Nanobody design against a Desulfonatronovibrio GAK system XXXCH domain protein

A phenylalanine on a helix, close to several acidic side chains, marked the site studied here on the GAK system XXXCH domain-containing protein of Desulfonatronovibrio. The binder was a 113-residue nanobody. All structures and outcomes below were computed by prediction, and none was measured in an assay.

Target sequence, possibly one domain of the protein: MDFKTLKSELEKVYANISQQIDNNSMPEVQSLQEFTRLSRMMPMLAEDEWIGEAEDFAHLATQLLQAAKKNDFKTVVQLADSLDDAQRFCHKTFR

Starting nanobody: QVQLQESGGGLVQAGGSLRLSCAASGNTDIIYVMGWYRQAPGKEREFVAAITTRGSTEYADSVKGRFTISRDNAKNTVYLQMNSLKPEDTAVYYCASGSRRYWGQGTQVTVSS

In silico complex, binder last:
Amino acid sequence: MDFKTLKSELEKVYANISQQIDNNSMPEVQSLQEFTRLSRMMPMLAEDEWIGEAEDFAHLATQLLQAAKKNDFKTVVQLADSLDDAQRFCHKTFR
Amino acid sequence: QVQLQESGGGLVQAGGSLRLSCAASGNTDIIYVMGWYRQAPGKEREFVAAITTRGSTEYADSVKGRFTISRDNAKNTVYLQMNSLKPEDTAVYYCASGSRRYWGQGTQVTVSS
């Protein structure tokens, strides 16, 4: 899988997760597992100057899955906020 | 829960410097972006600066070259070094998470001419 395809798939999966959170619904664990899997592939395709940012994103995705498994919706909302911030900085920093 | 506590505000003459601090406590591992916002009387709150846990920064155009945001991850503390202060920098400065879900109580900065 190339980087552009990975990014597109990641954005699609995250959009569904984000919409569920915005509707005050816990995202499905299966969706979060797929999101985490895709997020952990980003550092593998990253160039040196942004591999750290990709690792940070994958860490947040892992925490999101863990919070959802604990039914901790408050933390899920907070982690979605952090993932949104991380995505915004990634787009700005290394197009 | 995350709590943010600002400090370092005060009265300073134009051309002077101040350093603001924001200590974060609680579940801070989930906070990726921290930043500063300010609100002058009768105006809307505006973005000043932000920093990621990795050190990537963003600044409002009005403060570029004069303000520097930095972060000490071991202390969970973010700093705003404000140099060459102007009367128009007078505002209440708020520390916030990037999502703006968590806010401090604010610290007053007053720059006299």

Numbering runs sequentially along each chain, without an antibody scheme. At the start, the binder's CDR2 and V33 gathered around that phenylalanine, target F89. CDR1 lay against target D56, L60 and the helix from Q78 to A86, and CDR3 reached target Q78, D81 and D85. Each variant mutated the binder and was compared with the current lead, the best design up to that point.

R54N+E58D changed two charged CDR2 residues. R54 had formed a salt bridge with target D56 and a hydrogen bond to the backbone of target G52, while E58 had paired with target R88 and K92. The modelled interface deteriorated sharply, and no reliable pose emerged. Both replacements were shorter and one lost its charge, so either could have broken an ion pair.

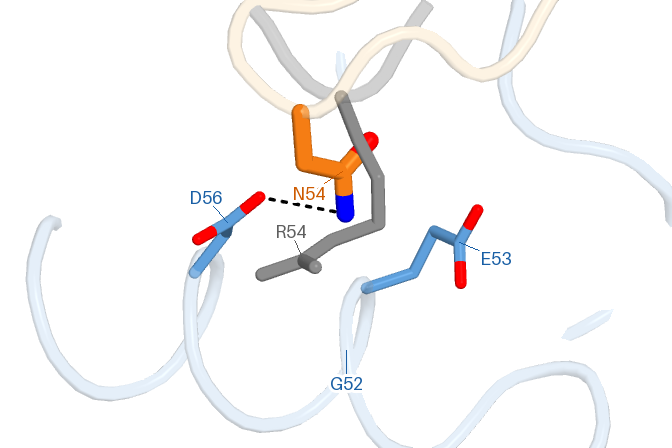
R54N near target G52, E53 and D56, with the old side chain gray, the new one orange and target residues blue. Throughout, dashed lines are the polar contacts of just the one model drawn; some don't hold up in repeat predictions, and the text doesn't count them.

S56R replaced a small CDR2 serine that rested against target F89. This variant was predicted to bind more tightly and became the current lead. The arginine kept the F89 contact, added one with target W50, formed salt bridges with target E49 and E53, and hydrogen-bonded to the E49 backbone. Its long stem and positive tip seemed to suit aromatic rings bordered by acids.

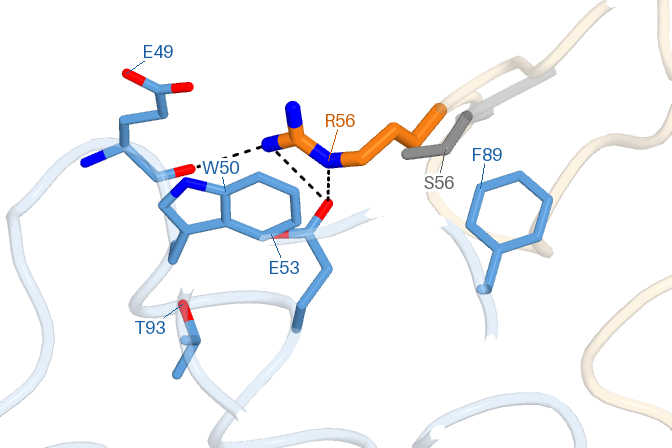
S56R with target E49, W50, E53, F89 and T93.

D29L+R56T altered a CDR1 aspartate that grazed target Q63, along with the arginine reaching target E49 and E53. Predicted binding was far weaker, with no dependable placement of the nanobody. Threonine could not replace those salt bridges, although the leucine may also have contributed.

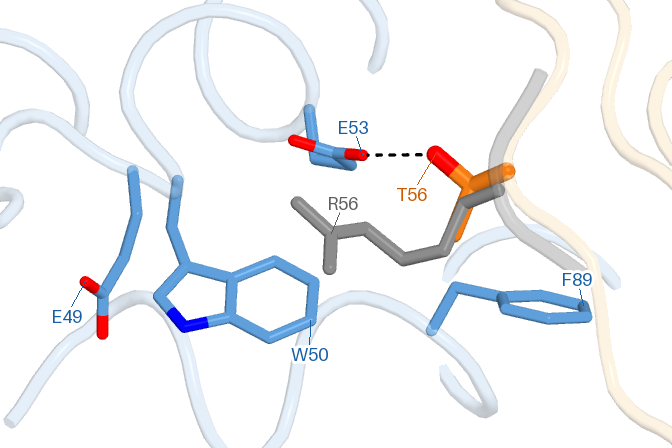
R56T with target E49, W50, E53 and F89.

R56P changed the same arginine alone, at its place beside target W50, F89 and the glutamates. The modelled interface deteriorated badly and the pose became uncertain. Losing the charge and reach probably mattered. Since serine had supported a pose here, proline may also have distorted the backbone.

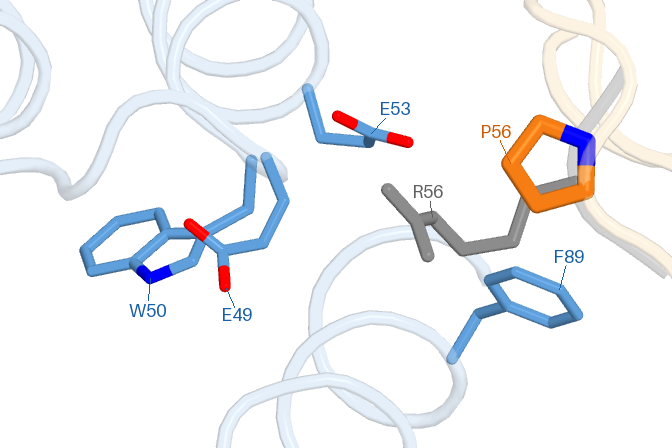
R56P with target E49, W50, E53 and F89.

R56Y+G98R put an aromatic ring in place of that salt-bridging arginine and enlarged a CDR3 glycine that lightly touched target D81 and D85. The pair was predicted to bind much more weakly, and no convincing complex formed. Tyrosine lacked a charge for the glutamates, and arginine may not have fitted the glycine's space, but the two effects could not be separated.

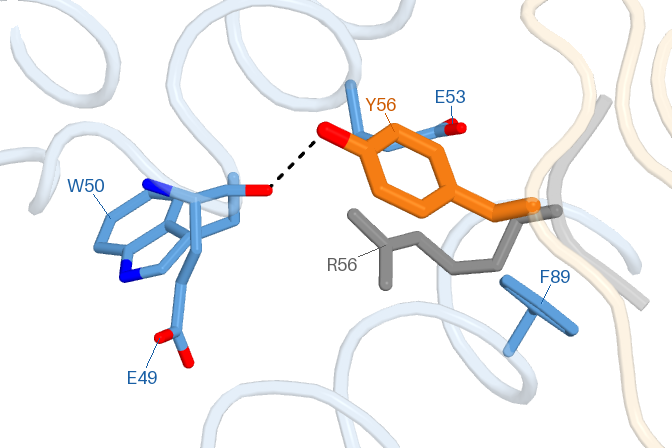
R56Y with target E49, W50, E53 and F89.

I30V trimmed a CDR1 residue that lay against target Q78 and L79 and hydrogen-bonded through its backbone to target S82. The modelled interface improved, and the mutation was carried forward. Valine kept the same contacts, while binder S99 lost a hydrogen bond to target D85. The contacts did not explain the gain, though the smaller branched side chain may have fitted more comfortably.

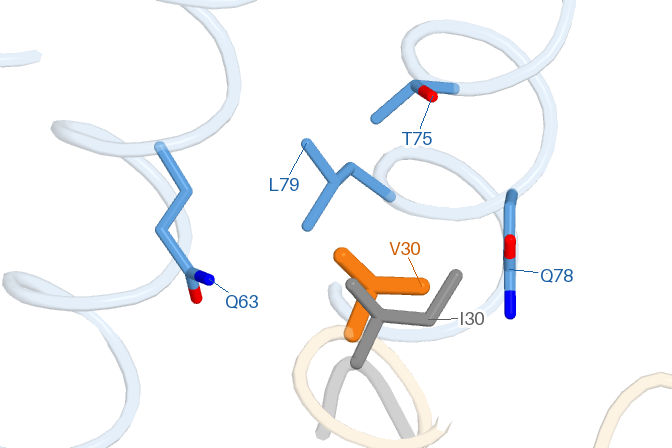
I30V with target Q63, T75, Q78 and L79.

A50S+R101Y changed a CDR2 alanine touching target F89 and a CDR3 arginine paired with target D81. Predicted binding fell steeply. The pose shifted, leaving S50 only brushing target R88 and F89 and Y101 without a steady partner. A polar group beside the phenyl ring, the lost pairing with D81, or both could have been responsible.

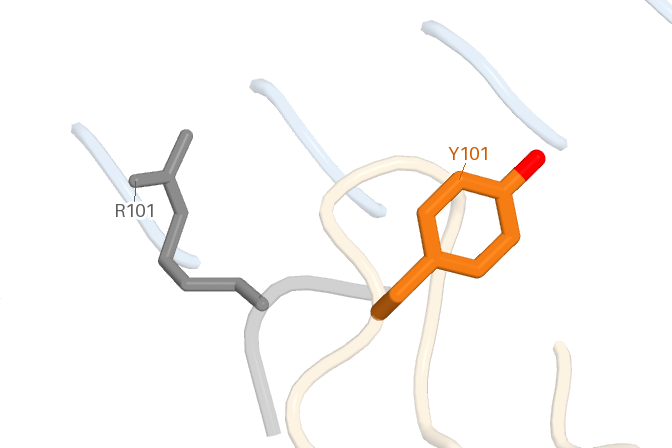
R101Y, with the old binder laid onto the new pose and no target residue close enough to draw.

T52N exchanged another CDR2 residue lying against target F89. The variant was predicted to bind more weakly. Asparagine still touched the ring, so the contacts offered no clear explanation. Threonine's methyl group may have suited it better in this particular design.

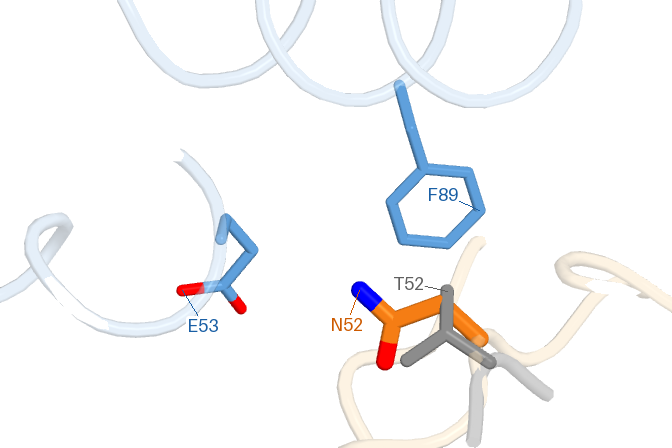
T52N with target E53 and F89.

I31T+R54L altered a CDR1 isoleucine at the edge of target S82 and the arginine that engaged target G52, E53 and D56. The modelled interface deteriorated severely, leaving no trustworthy pose. Leucine could offer neither charge nor a side-chain hydrogen bond to this acidic patch, a plausible cause, though I31T was not tested alone.

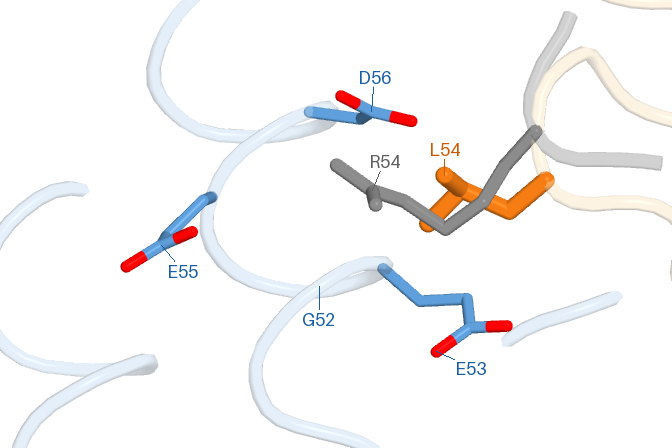
R54L with target G52, E53, E55 and D56.

T53S removed a methyl group from a CDR2 residue that just reached target D56. Predicted binding was essentially unchanged, and the current lead stayed. Serine made no steady contact, and some CDR3 contacts with target D81 and D85 were reshuffled. The methyl group apparently contributed little.

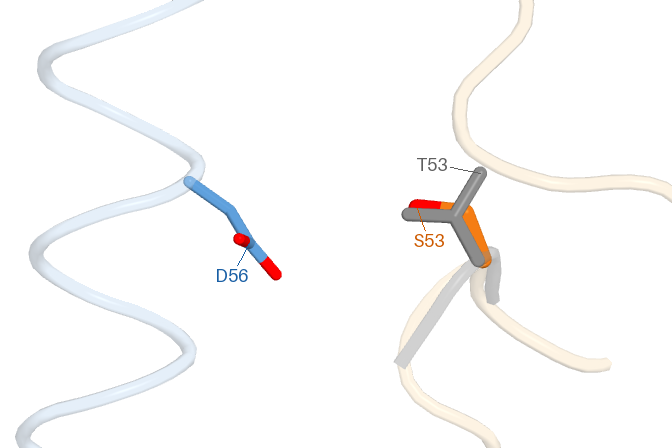
T53S with target D56.

T52A+R54N shortened both the threonine against target F89 and the arginine paired with target D56. Much weaker binding was predicted, without a settled pose. Asparagine could still donate hydrogen bonds but lacked arginine's length and charge, and alanine offered the ring less surface.

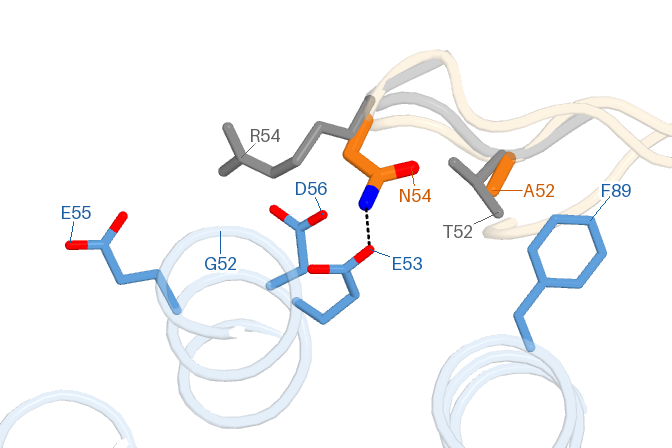
T52A+R54N with target G52, E53, E55, D56 and F89.

T52V+R54T revisited those neighbours of target F89 and D56. The modelled interface again deteriorated greatly, and the nanobody could not be placed with confidence. Valine closely matches threonine in shape, which made the loss of R54 the likelier cause, without proving it.

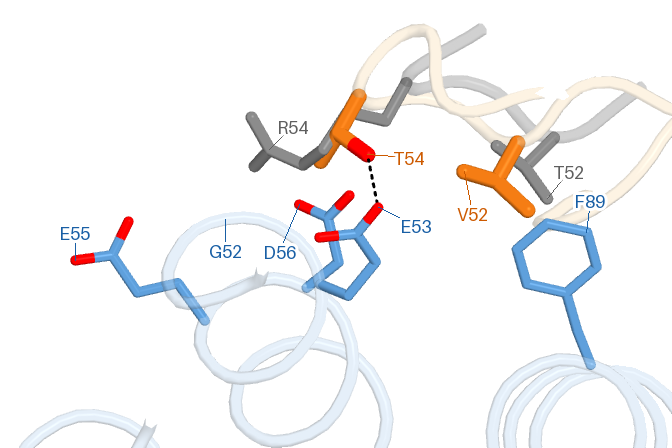
T52V+R54T with target G52, E53, E55, D56 and F89.

N27L made a CDR1 residue hydrophobic where it had skimmed target T75 and Q78. The variant was predicted to bind far more weakly. Leucine still brushed Q78, and so small a change in contacts did not account for the result. The asparagine may have helped to shape the loop.

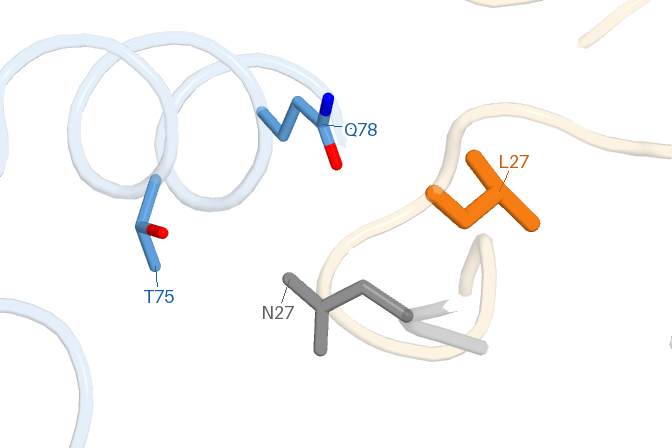
N27L with target T75 and Q78.

V30K+R54K placed lysines at the valine against target Q78 and L79 and at the arginine beside target D56. Predicted binding dropped heavily, and no credible pose remained. A charge next to L79 may have been unwelcome. At position 54, lysine kept the charge but lacked the flat guanidinium group that can engage an acid and a backbone carbonyl together.

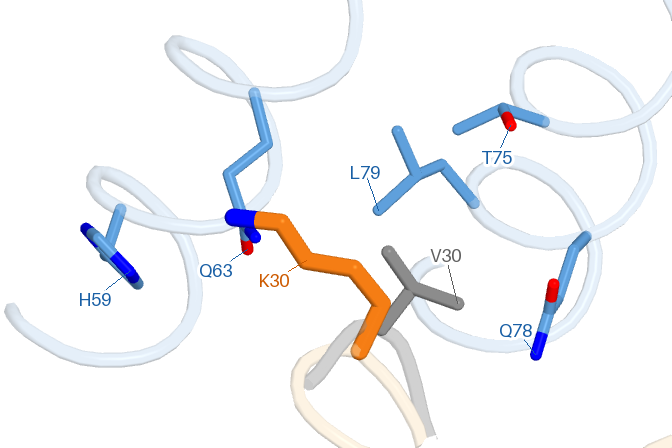
V30K, with the variant laid onto the earlier design's pose, near target H59, Q63, T75, Q78 and L79.

G35N+R101S gave a side chain to a CDR1 glycine with no steady target contact and shortened the arginine paired with target D81. The modelled interface improved, making this the current lead. N35 hydrogen-bonded to target D85 and R88, while S101 touched target Q78 and hydrogen-bonded to D81 through both side chain and backbone. Binder S97 gained hydrogen bonds to Q78 and binder E58 regained its salt bridge with R88, although binder S99 lost contacts. This polar network probably outweighed the lost ion pair, but neither mutation could be credited alone.

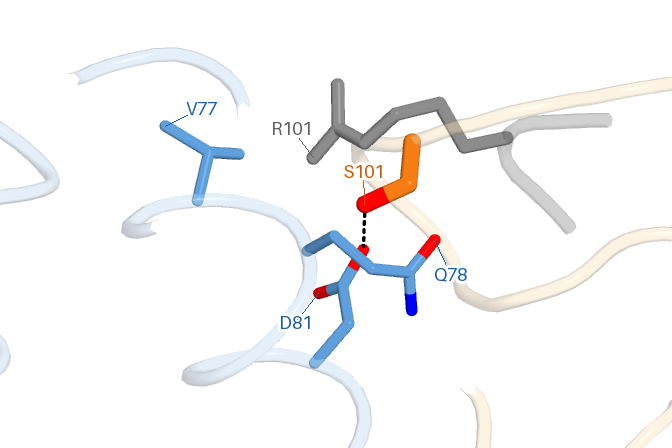
R101S with target V77, Q78 and D81.

V30A+Y32F pared down two CDR1 residues. V30 had touched target Q78 and L79, and Y32 had lain among target D56, L60, S82 and A86, hydrogen-bonding to D56. The variant was predicted to bind much more weakly. Alanine no longer reached L79, and phenylalanine, lacking the hydroxyl, lost the D56 bond. Its S82 contacts also went, as did those of binder I31 and S97 with Q78, suggesting that the pair loosened this whole stretch.

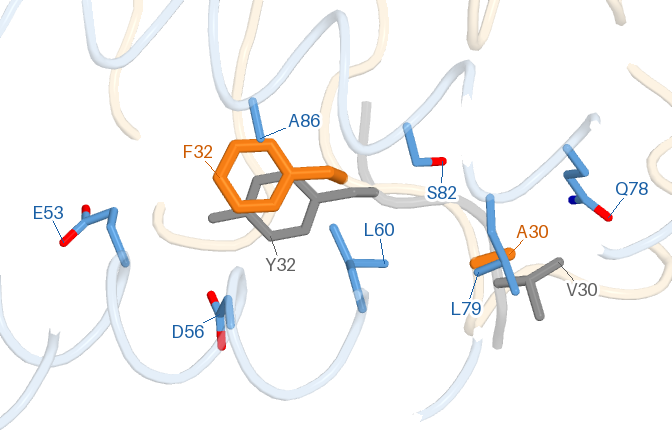
V30A+Y32F with target E53, D56, L60, Q78, L79, S82 and A86.

T52N+Y102K combined the earlier mutation beside target F89 with replacement of a CDR3 tyrosine resting on target Q78. Tighter binding was predicted, and both mutations were kept. N52 still touched F89, and K102 had no steady partner. Binder R100, however, gained a hydrogen bond to target S18 and contact with target V77, while binder S99 and S101 gave up some contacts. Because T52N alone had hurt an earlier lead, a CDR3 rearrangement following Y102K was a plausible explanation, but the background had also changed and Y102K was never isolated.

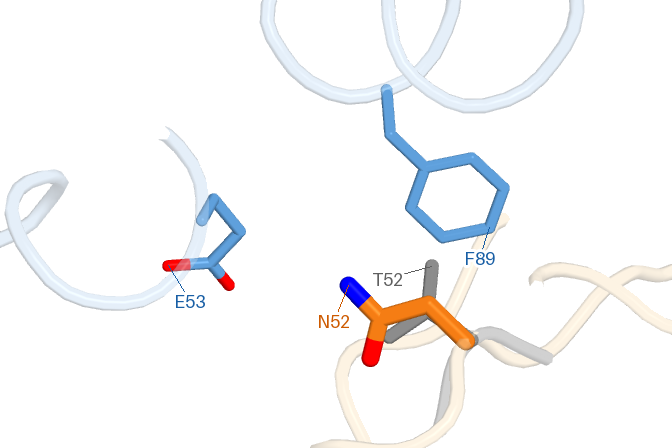
T52N with target E53 and F89.

That variant was the best overall. It carried I30V+G35N+T52N+S56R+R101S+Y102K, had a confidently modelled interface, and was predicted to bind far more tightly than the starting nanobody.

Final nanobody: QVQLQESGGGLVQAGGSLRLSCAASGNTDVIYVMNWYRQAPGKEREFVAAINTRGRTEYADSVKGRFTISRDNAKNTVYLQMNSLKPEDTAVYYCASGSRSKWGQGTQVTVSS

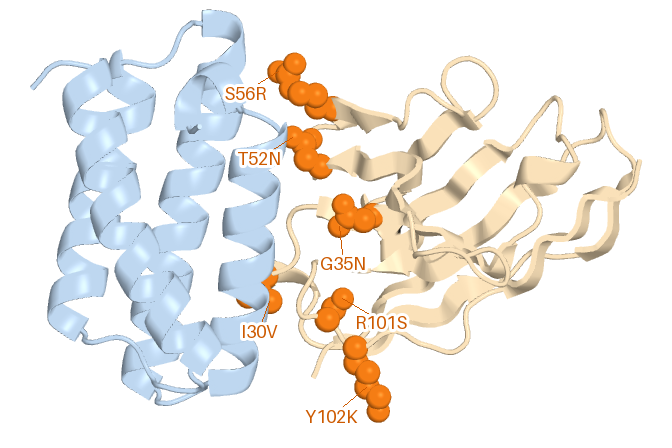
The whole final complex, with the target pale blue, the binder pale orange and side chains that differ from the start as orange spheres.

The predictions favored a binder that surrounded target F89, using V33, A50, N52, R56 and E58, and met the nearby acids with arginines. Binder R56 served target E49 and E53, and binder R54 served target D56 and the G52 backbone. Every variant that replaced either arginine lost its pose, although R54 was never mutated alone. In CDR1, the favored residues were a medium-sized hydrophobic one at position 30 against target L79, a tyrosine at 32 bonding to target D56, and an asparagine at 35 between target D85 and R88, with binder E58 also pairing with R88. In CDR3, serines at 97 and 101 supplied hydrogen bonds to target Q78 and D81, and R100 ended up forming salt bridges with target D22, D81 and D84. The predictions argued against removing either CDR2 arginine or putting leucine at position 27 and, less certainly because the mutations came in pairs, against lysine or alanine at 30, phenylalanine at 32, serine at 50 and tyrosine at 101.